# A nanobody against an archaeal DUF3860 domain-containing protein

The target, a DUF3860 domain-containing protein from Archaea: MRKRWTEERRLQRMHADWIVGYLRTNGPKTTREIIEAMKQNDLPVQAHILSRALRKSPFVTCIDKIIIEGQQQSVWAFDVDDTSENQ

The starting nanobody (VHH), which serves as the binder: QVQLQESGGGLEQAGDSLRLSCAASGLTSRTSRMGWFRQAPGKEREFVAYISWGVGNTYYTNSVKGRFTISRDNAKNTVYLQMNSLKPEDTAVYYCARARSRKLPSAREAYDYWGQGTQVTVSS

Structure prediction before any mutation:
């Protein structure tokens, strides 16, 4: 039982690291675009899990919310909080 | 006190180019996140462009992608908006602003300091 949740946590960290690297390299992307990119790289993920990971990451932030085909989409970008006296 | 002053606005013809400047004073950090907004008569102030100070990431509203470029000169503490291929629908008062954080810089509510604005008018 402990082995299973440890593996799940490891996979979640791998996905988080991949997402950060993807956004850093490719610029801002919608949640849907990130899901598709992860699928194409054999890292399938459900949207609600991805959304939670994006909201919790210290390395990405939501920079916009846009309407595509009548549906609101969040746009995510690599950006860190500046802890170095950014007021 | 943080103060932002836009300049470079004017009357242009469609297809022309114009560069706006935003001089900042009173900033105590080189990692400020800056945005440009615009407000046409009778409309709400809308997002145009954003630049992150630290990593320099940029983001644009769809209607200006490929035509407008935001940039900065750290030595002059100045942010620019290069506006190419101007259209009459670009007519507005343009404002620069400083974001308080990295979150949702496309929203007016993310910004705690604003300039006075500079008028850009584009005629057919």
């Amino acid at each position: 039982m402990r082995k299973r949740w440890t593996e799940e946590r490891r996979l979640q960290r791998m996905h988080a690291d991949w997402i950060v690297g993807y956004l850093r390299t490719n610029g801002p992307k919608t949640t849907r675009e990130i899901i598709e990119a992860m699928k194409q790289n054999d890292l399938p993920v459900q949207a609600h899990i991805l959304s939670r990971a994006l909201r919790k990451s210290p390395f990405v932030t939501c920079i916009d919310k846009i309407i595509i085909e009548g549906q609101q989409q969040s746009v995510w970008a690599f950006d860190v909080d500046d802890t170095s006296e950014n007021q | 006190q943080v103060q932002l002053q836009e300049s470079g606005g004017g009357l242009e013809q469609a297809g022309d180019s114009l560069r706006l400047s935003c001089a900042a004073s009173g900033l105590t950090s080189r990692t400020s996140r800056m945005g440009w907004f615009r407000q046409a008569p009778g409309k709400e102030r809308e997002f145009v462009a954003y630049i992150s100070w630290g990593v320099g990431n940029t983001y644009y509203t769809n209607s200006v992608k490929g035509r407008f470029t935001i940039s900065r000169d750290n030595a002059k503490n100045t942010v620019y908006l290069q506006m190419n291929s101007l259209k009459p629908e670009d007519t507005a008062v343009y404002y620069c602003a400083r974001a308080r954080s990295r979150k949702l810089p496309s929203a007016r509510e993310a910004y705690d300091y604003w300039g006075q604005g500079t008028q850009v008018t584009v005629s057919s």

The site combines a strand carrying target residues C62, I63 and D64, the nearby P28 and V75, and an acidic loop containing D79, D81 and D82. The binder meets the strand with CDR2 and CDR3, and the loop with all three CDRs. Numbering runs sequentially along each chain and follows no antibody scheme.

All structures and effects on binding described here are computed, not measured. Each variant is made from the running best, initially the starting nanobody, and compared with it.

## CDR1 and CDR2 beside the acidic loop

The first substitution, Y50→E, replaces a CDR2 tyrosine that hydrogen-bonds to target D79. The predicted effect is strongly negative, and the variant cannot be placed reliably on the target. Glutamate probably suffers both from losing the ring and from bringing negative charge near an aspartate.

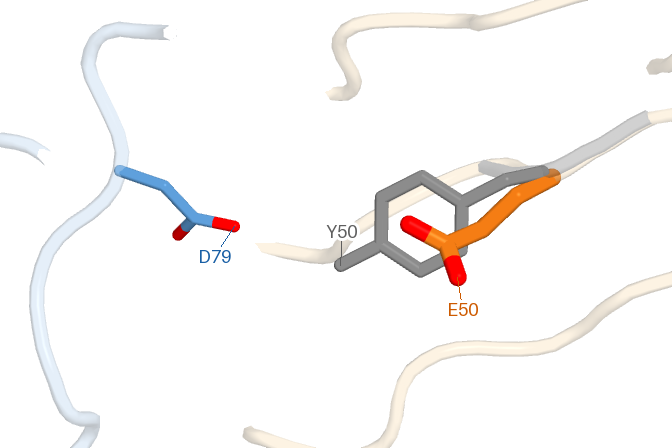
Y50→E laid onto the earlier pose beside D79, with the old side chain in gray, the new one in orange and target residues in blue. Throughout, dashed lines are the polar contacts of just the one model drawn; the text follows the consensus of the predictions, so the two can differ.

T28→S changes a CDR1 residue with no steady target contact, while Y50→I again removes the hydroxyl that meets D79. The pair is predicted to be deleterious, and its binding mode is uncertain. Isoleucine's inability to make that hydrogen bond may contribute, though the two changes cannot be separated.

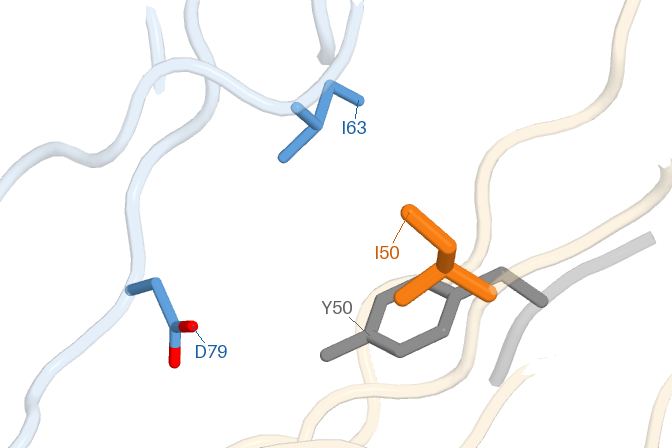
Y50→I with target residues I63 and D79.

In CDR1, T31→Y enlarges a residue that only grazes target D82. It is predicted to destabilize the complex greatly, leaving no dependable pose. So light a contact explains little, but the ring may crowd the loops around it.

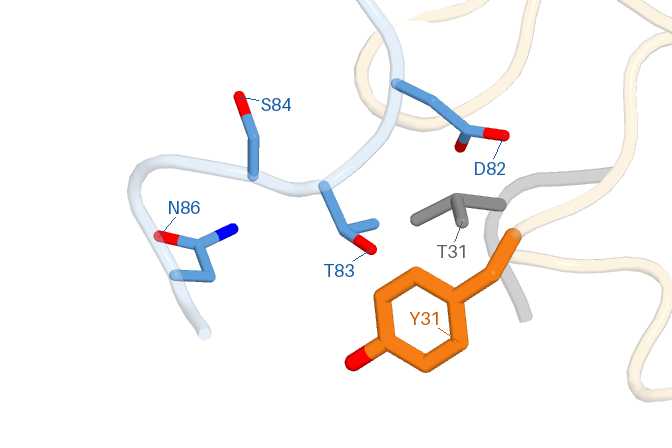
T31→Y with target residues D82, T83, S84 and N86.

Y50→R exchanges the partner of D79 for a cation. It comes with S106→A in CDR3, where serine hydrogen-bonds to the backbone of target I63 and to D64. The predicted effect is strongly negative, with no well-defined complex. Alanine lacks the serine hydroxyl, and arginine may fit poorly despite its complementary charge. Either could be responsible.

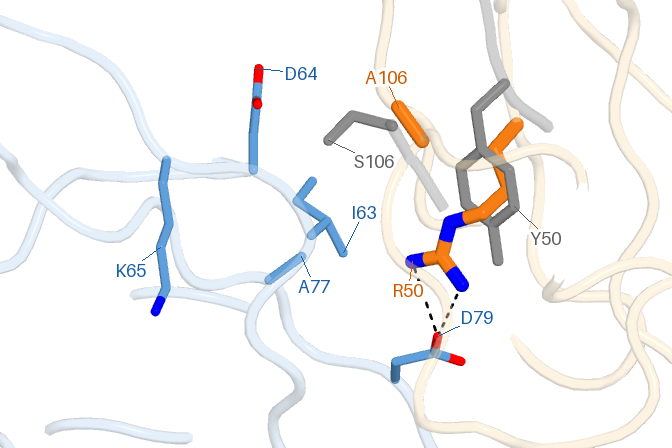
S106→A and Y50→R with target residues I63, D64, K65, A77 and D79.

S32→A removes a CDR1 hydroxyl that has no steady partner on the target. The substitution is predicted to be neutral. Alanine likewise stays out of contact, and the starting nanobody remains the running best.

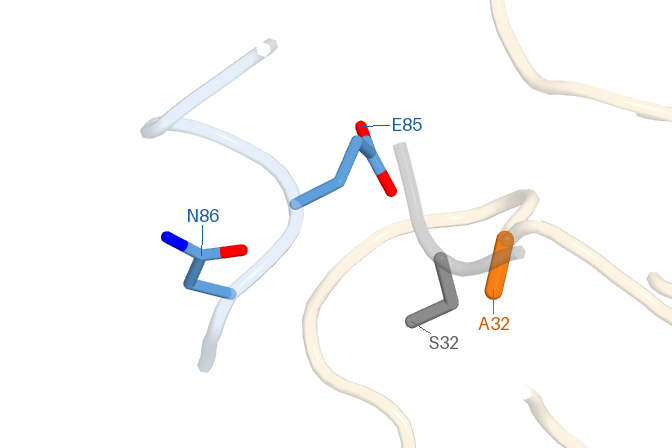
S32→A with target residues E85 and N86.

## CDR2 and the surface around P28 and I63

R30→L alters a CDR1 residue that makes no lasting contact, and N57→F replaces a CDR2 asparagine hydrogen-bonded to the backbone of target F78. Together they are predicted to stabilize the complex greatly, and both enter the running best. L30 remains unengaged, whereas F57 lies against target P28, I63, A77 and D79. Binder W53 also gains contact with D82, and Y50 loses its hydrogen bond to D79, so that bond appears dispensable here. Covering a largely nonpolar patch is a plausible source of the gain, although L30 may share the credit.

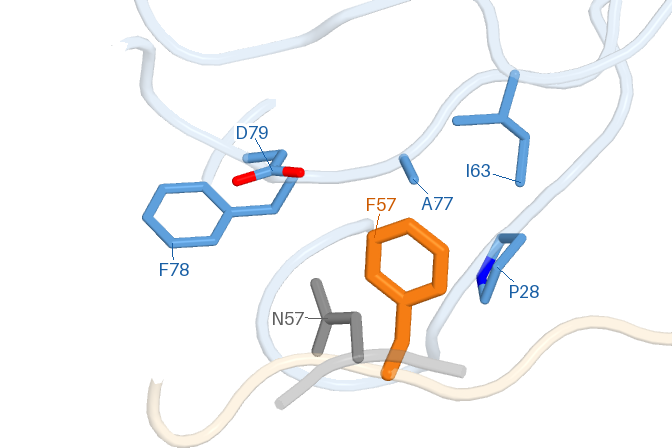
N57→F with target residues P28, I63, A77, F78 and D79.

S29→T, at a CDR1 position without steady contact, accompanies Y59→R. Binder Y59 rests against target P28, I63, D64 and V75 and hydrogen-bonds to D64. This variant is predicted to be highly deleterious, and no reliable pose emerges. Arginine could in principle pair with D64, but it is probably a poor replacement for a ring among nonpolar neighbors.

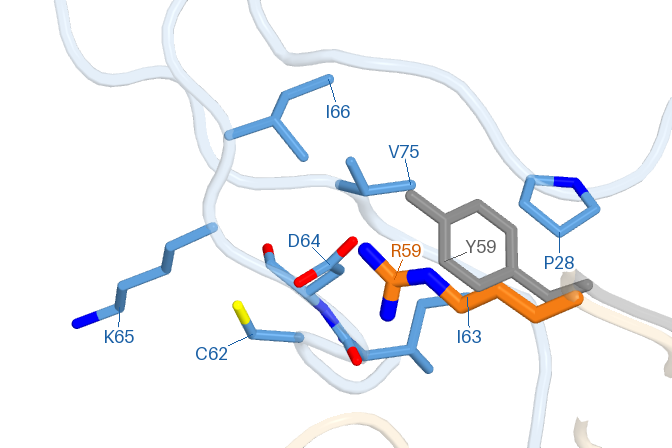
Y59→R laid onto the earlier pose, with target residues including P28, I63, D64 and V75.

F57→R and Y59→I replace both CDR2 rings that touch target P28 and I63. The predicted effect is strongly negative, and the binder's placement becomes uncertain. Charge on the nonpolar patch could be costly, as could the loss of tyrosine's shape and its bond to D64.

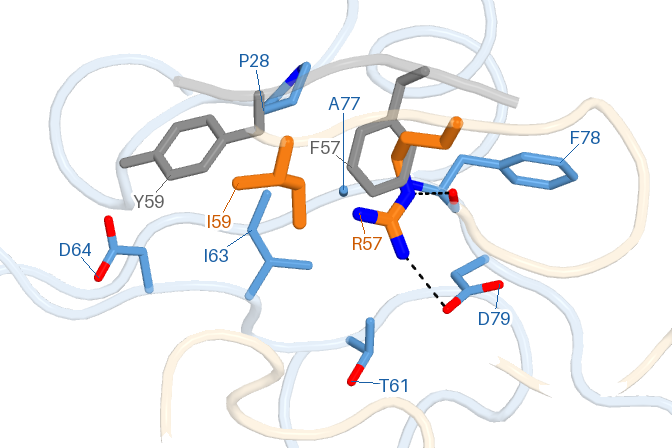
F57→R and Y59→I with target residues including P28, I63, D64, A77 and D79.

Y59→G strips away the side chain that spans P28, I63, D64 and V75. On its own, it is predicted to destabilize the complex severely, again without a trustworthy pose. This isolates the position and suggests that tyrosine is an anchor, with a ring for the nonpolar surface and a hydroxyl for the aspartate. Added backbone flexibility may compound the loss.

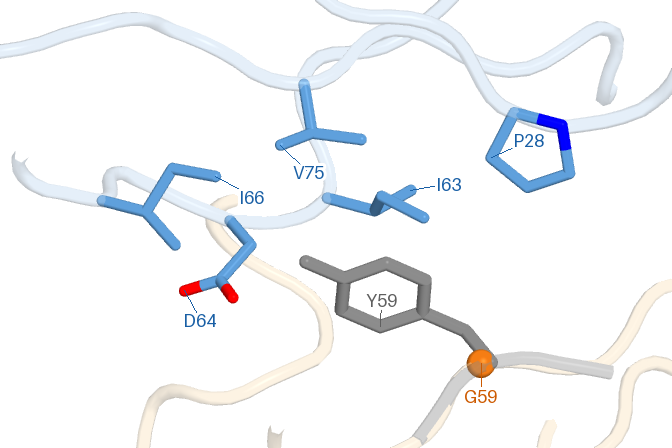
Y59→G laid onto the earlier pose, with target residues P28, I63, D64, I66 and V75.

## The D79–D82 loop and its flanks

G54→R adds a long, basic side chain at a CDR2 position with no steady target contact. The predicted effect is positive, and R54 is carried forward. The arginine has no stable partner in this model, but its surroundings change. Binder R33 gains a salt bridge to D82, S52 hydrogen-bonds to D79 and V55 meets F78, while W53 leaves D82. The benefit may come from this rearrangement and from extra positive charge near an acidic loop.

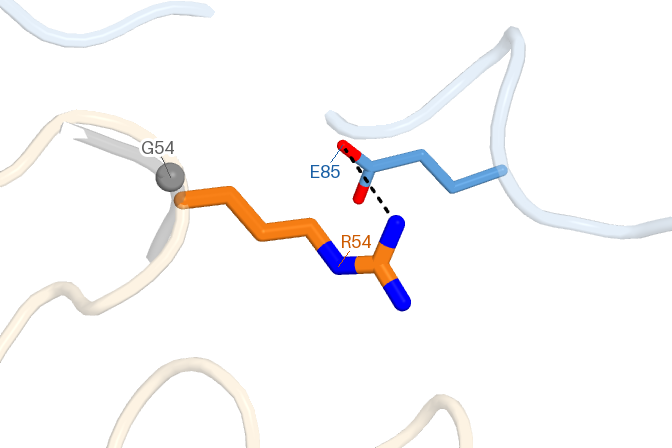
G54→R with target residue E85.

R33→L removes the CDR1 arginine that forms salt bridges with target D79 and D82 and hydrogen-bonds to the V80 backbone. Alongside it, Y59→A truncates the ring lying against P28, I63, D64 and V75. The combination is predicted to be highly deleterious and yields no credible arrangement. Neither replacement can supply the lost polar interactions, so both sides of the interface probably suffer.

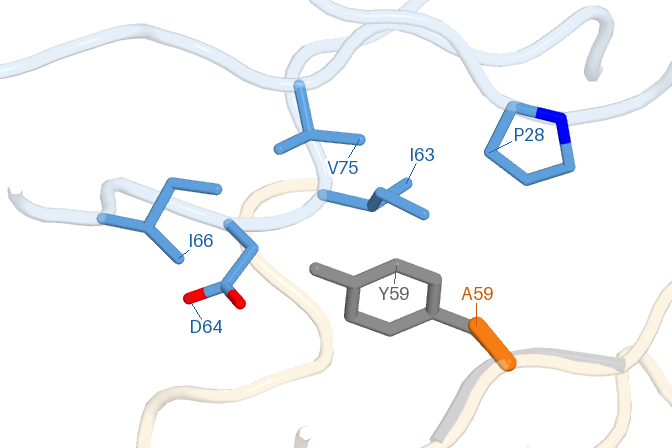
Y59→A laid onto the earlier pose, with target residues P28, I63, D64, I66 and V75.

F57→Y adds a hydroxyl to the ring touching P28, I63, A77 and D79, while S106→N lengthens the residue bonded to I63 and D64. Conservative as they look, these substitutions are predicted to destabilize the complex greatly, and the pose is unresolved. Either site may lack room for a larger polar group.

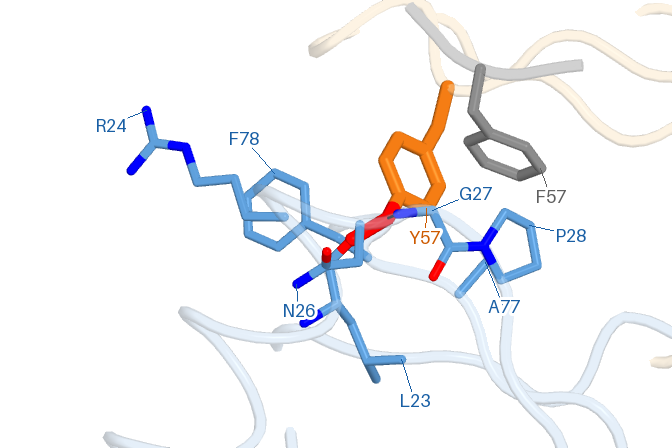
F57→Y with target residues including R24, P28, A77 and F78.

R33→Y changes only the arginine that engages D79, D82 and the V80 backbone. The predicted effect is strongly negative, with no convincing placement on the target. Tyrosine can donate a hydrogen bond but cannot form salt bridges, which points to a need for arginine's charge and reach.

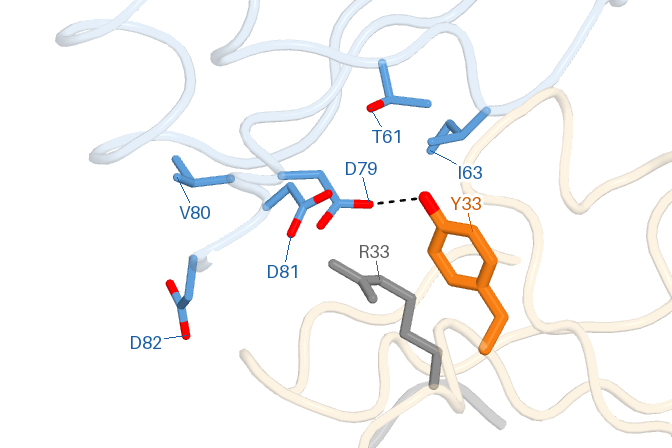
R33→Y with target residues including D79, V80, D81 and D82.

T31→N alters a residue that now has no steady contact, and F57→V shrinks the side chain covering P28, I63, A77 and D79. The pair is predicted to be beneficial, and both substitutions join the running best. N31 brushes target D82, while V57 makes only light contact with P28, A77 and F78. These contacts do not explain the gain or assign it to either change, but a large ring at 57 appears unnecessary in this setting.

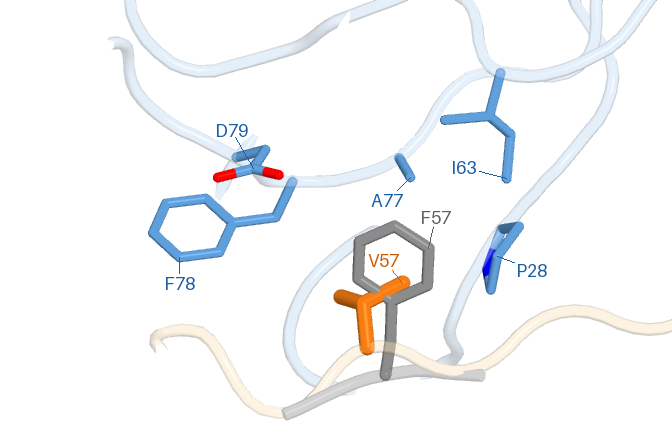
F57→V with target residues P28, I63, A77, F78 and D79.

## The C62–K65 strand and the neighboring loop

L30→D changes a CDR1 leucine that now grazes target E85. It is paired with L104→R in CDR3, where leucine makes a backbone hydrogen bond with C62 and leans on D64. The predicted effect is negative. R104 keeps the backbone bond but lies against target K65, bringing like charges together, and D30 has no steady contact. Repulsion from K65 is a likely cost, and an aspartate near the acidic loop may add to it.

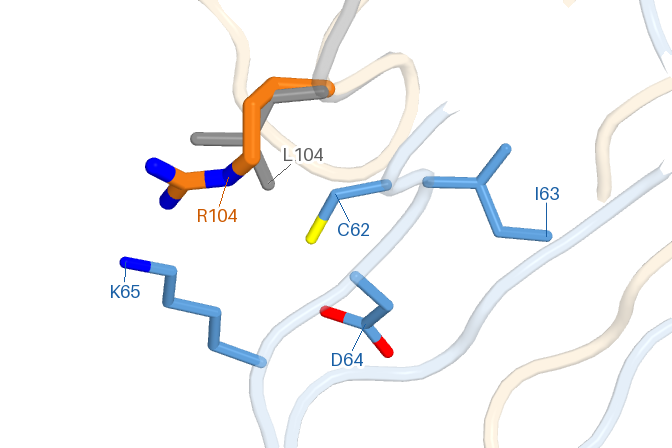
L104→R with target residues C62, I63, D64 and K65.

In the running best, binder R54 has by now formed a salt bridge with target D82. R54→Y is predicted to destabilize the complex greatly. The tyrosine rests against V80 instead. R33 trades D82 for D81, S52 loses its bond to D79 as Y50 regains one, and R102 loses its side-on contact with V80. Since arginine outperforms both glycine and tyrosine here, positive charge probably helps organize this region.

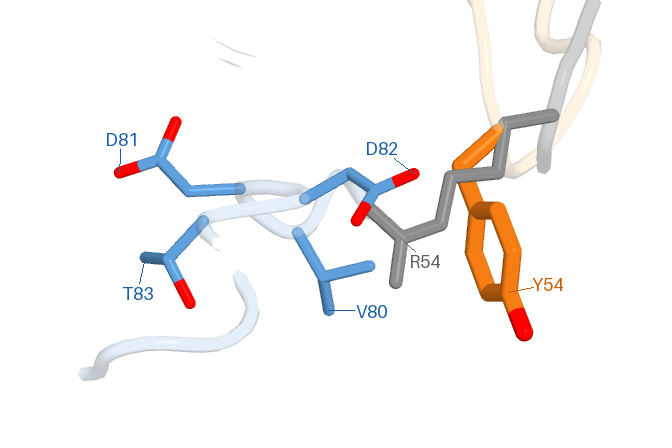
R54→Y with target residues V80, D81, D82 and T83.

L104→P replaces the residue that touches D64 and pairs with the backbone of C62. It is predicted to be highly deleterious. P104 contacts I63, the C62 bond disappears and the binder shifts. R33 loses its links to V80 and D82, and S52 its link to D79, although Y50 reaches D79 and R54 meets V80. Proline has no amide hydrogen and restricts the backbone, which likely disrupts pairing with the strand.

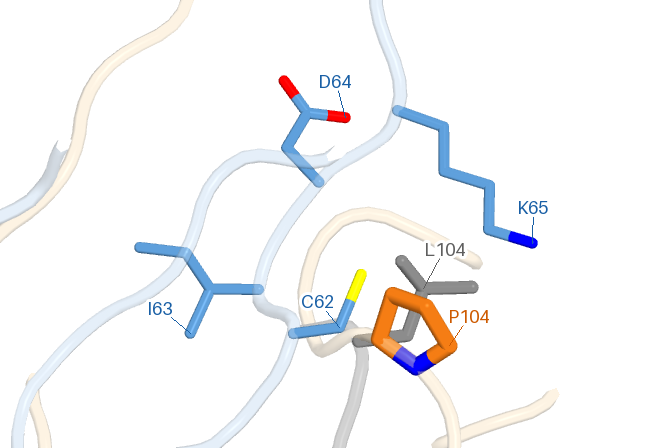
L104→P with target residues C62, I63, D64 and K65.

V55→T adds polarity to a CDR2 residue lying against target F78 and D79, while A107→L enlarges a CDR3 residue without steady contact. Their predicted effect is negative. T55 keeps the same neighbors, L107 stays unengaged, and binder L104 gains some contact with C62. The contacts offer no clear reason for the decline.

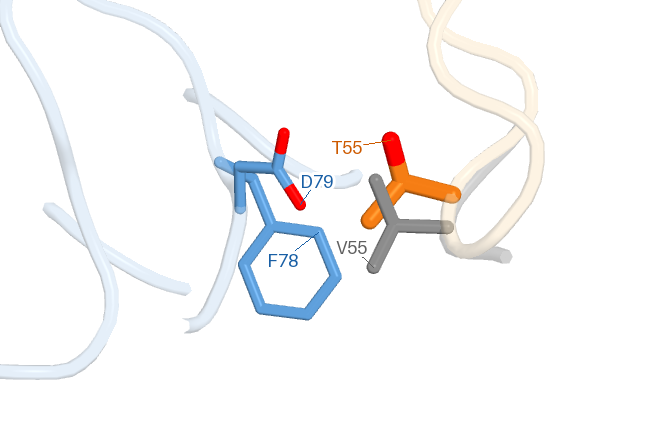
V55→T with target residues F78 and D79.

R33→Y, at the arginine bound to D79, V80 and D82, is combined with P105→V, at the CDR3 proline resting on I63. The variant is predicted to destabilize the complex greatly. Y33 only skims D79, and the pose shifts. V105 and L104 form backbone bonds with I63, L104 meets K65, and R102 gains a salt bridge to D79. However, S52 and V55 lose D79, and R102 loses the P58 backbone. The new bonds apparently cannot compensate, and since R33→Y is costly alone, the effect of valine remains unknown.

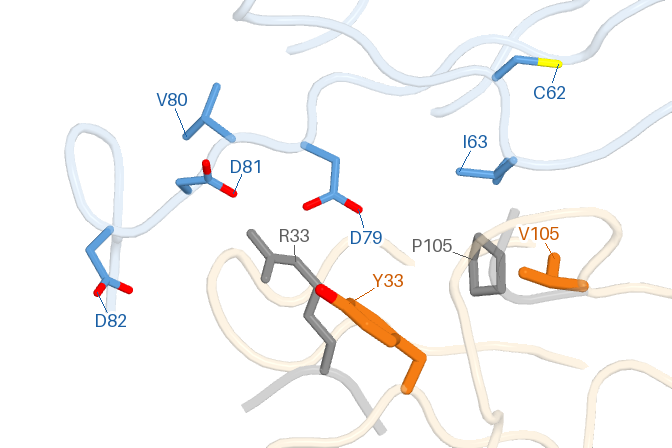
R33→Y and P105→V with target residues C62, I63, D79, V80, D81 and D82.

## The interface as a whole

The best design overall carries R30→L, T31→N, G54→R and N57→V, the last by way of phenylalanine. It is predicted to bind far better than the starting nanobody, and its interface is modelled with confidence.

Its sequence: QVQLQESGGGLEQAGDSLRLSCAASGLTSLNSRMGWFRQAPGKEREFVAYISWRVGVTYYTNSVKGRFTISRDNAKNTVYLQMNSLKPEDTAVYYCARARSRKLPSAREAYDYWGQGTQVTVSS

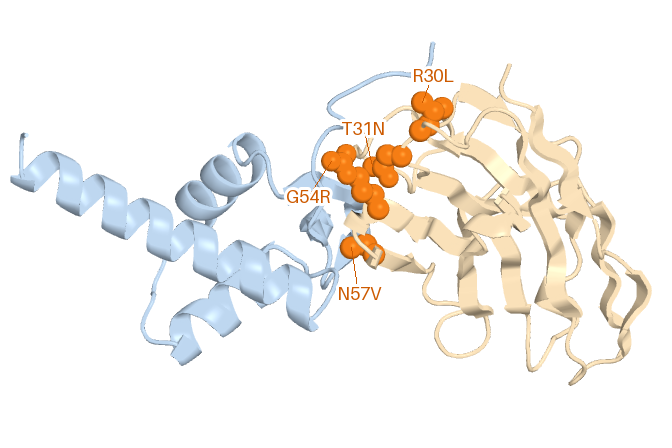
The final complex, with the target in pale blue, the binder in pale orange and side chains that differ from the start as orange spheres.

The predictions favor positive charge facing the target's acidic loop. Binder R33 bridges D79 and D82, R54 pairs with D82, and S52 adds a hydrogen bond to D79. R102 pairs with D81 and bonds to the backbone of P58, V60 and D79, although its importance is never tested by substitution.

On the neighboring surface, they favor tyrosine at binder position 59, covering target P28, I63 and V75 while bonding to D64. Nonpolar residues appear to suit 55 and 57, with valine sufficient at both. Along the strand, they favor a CDR3 whose backbone pairs with C62 and I63 through L104 and S106, with P105 against I63 and the small serine side chain meeting D64.

The predictions argue against trading R33 or R54 for tyrosine, removing the ring at 59, and placing glutamate at 50, tyrosine at 31 or proline at 104. More tentatively, because the evidence comes from paired substitutions, they also disfavor replacing S106 or putting a positive charge beside target K65.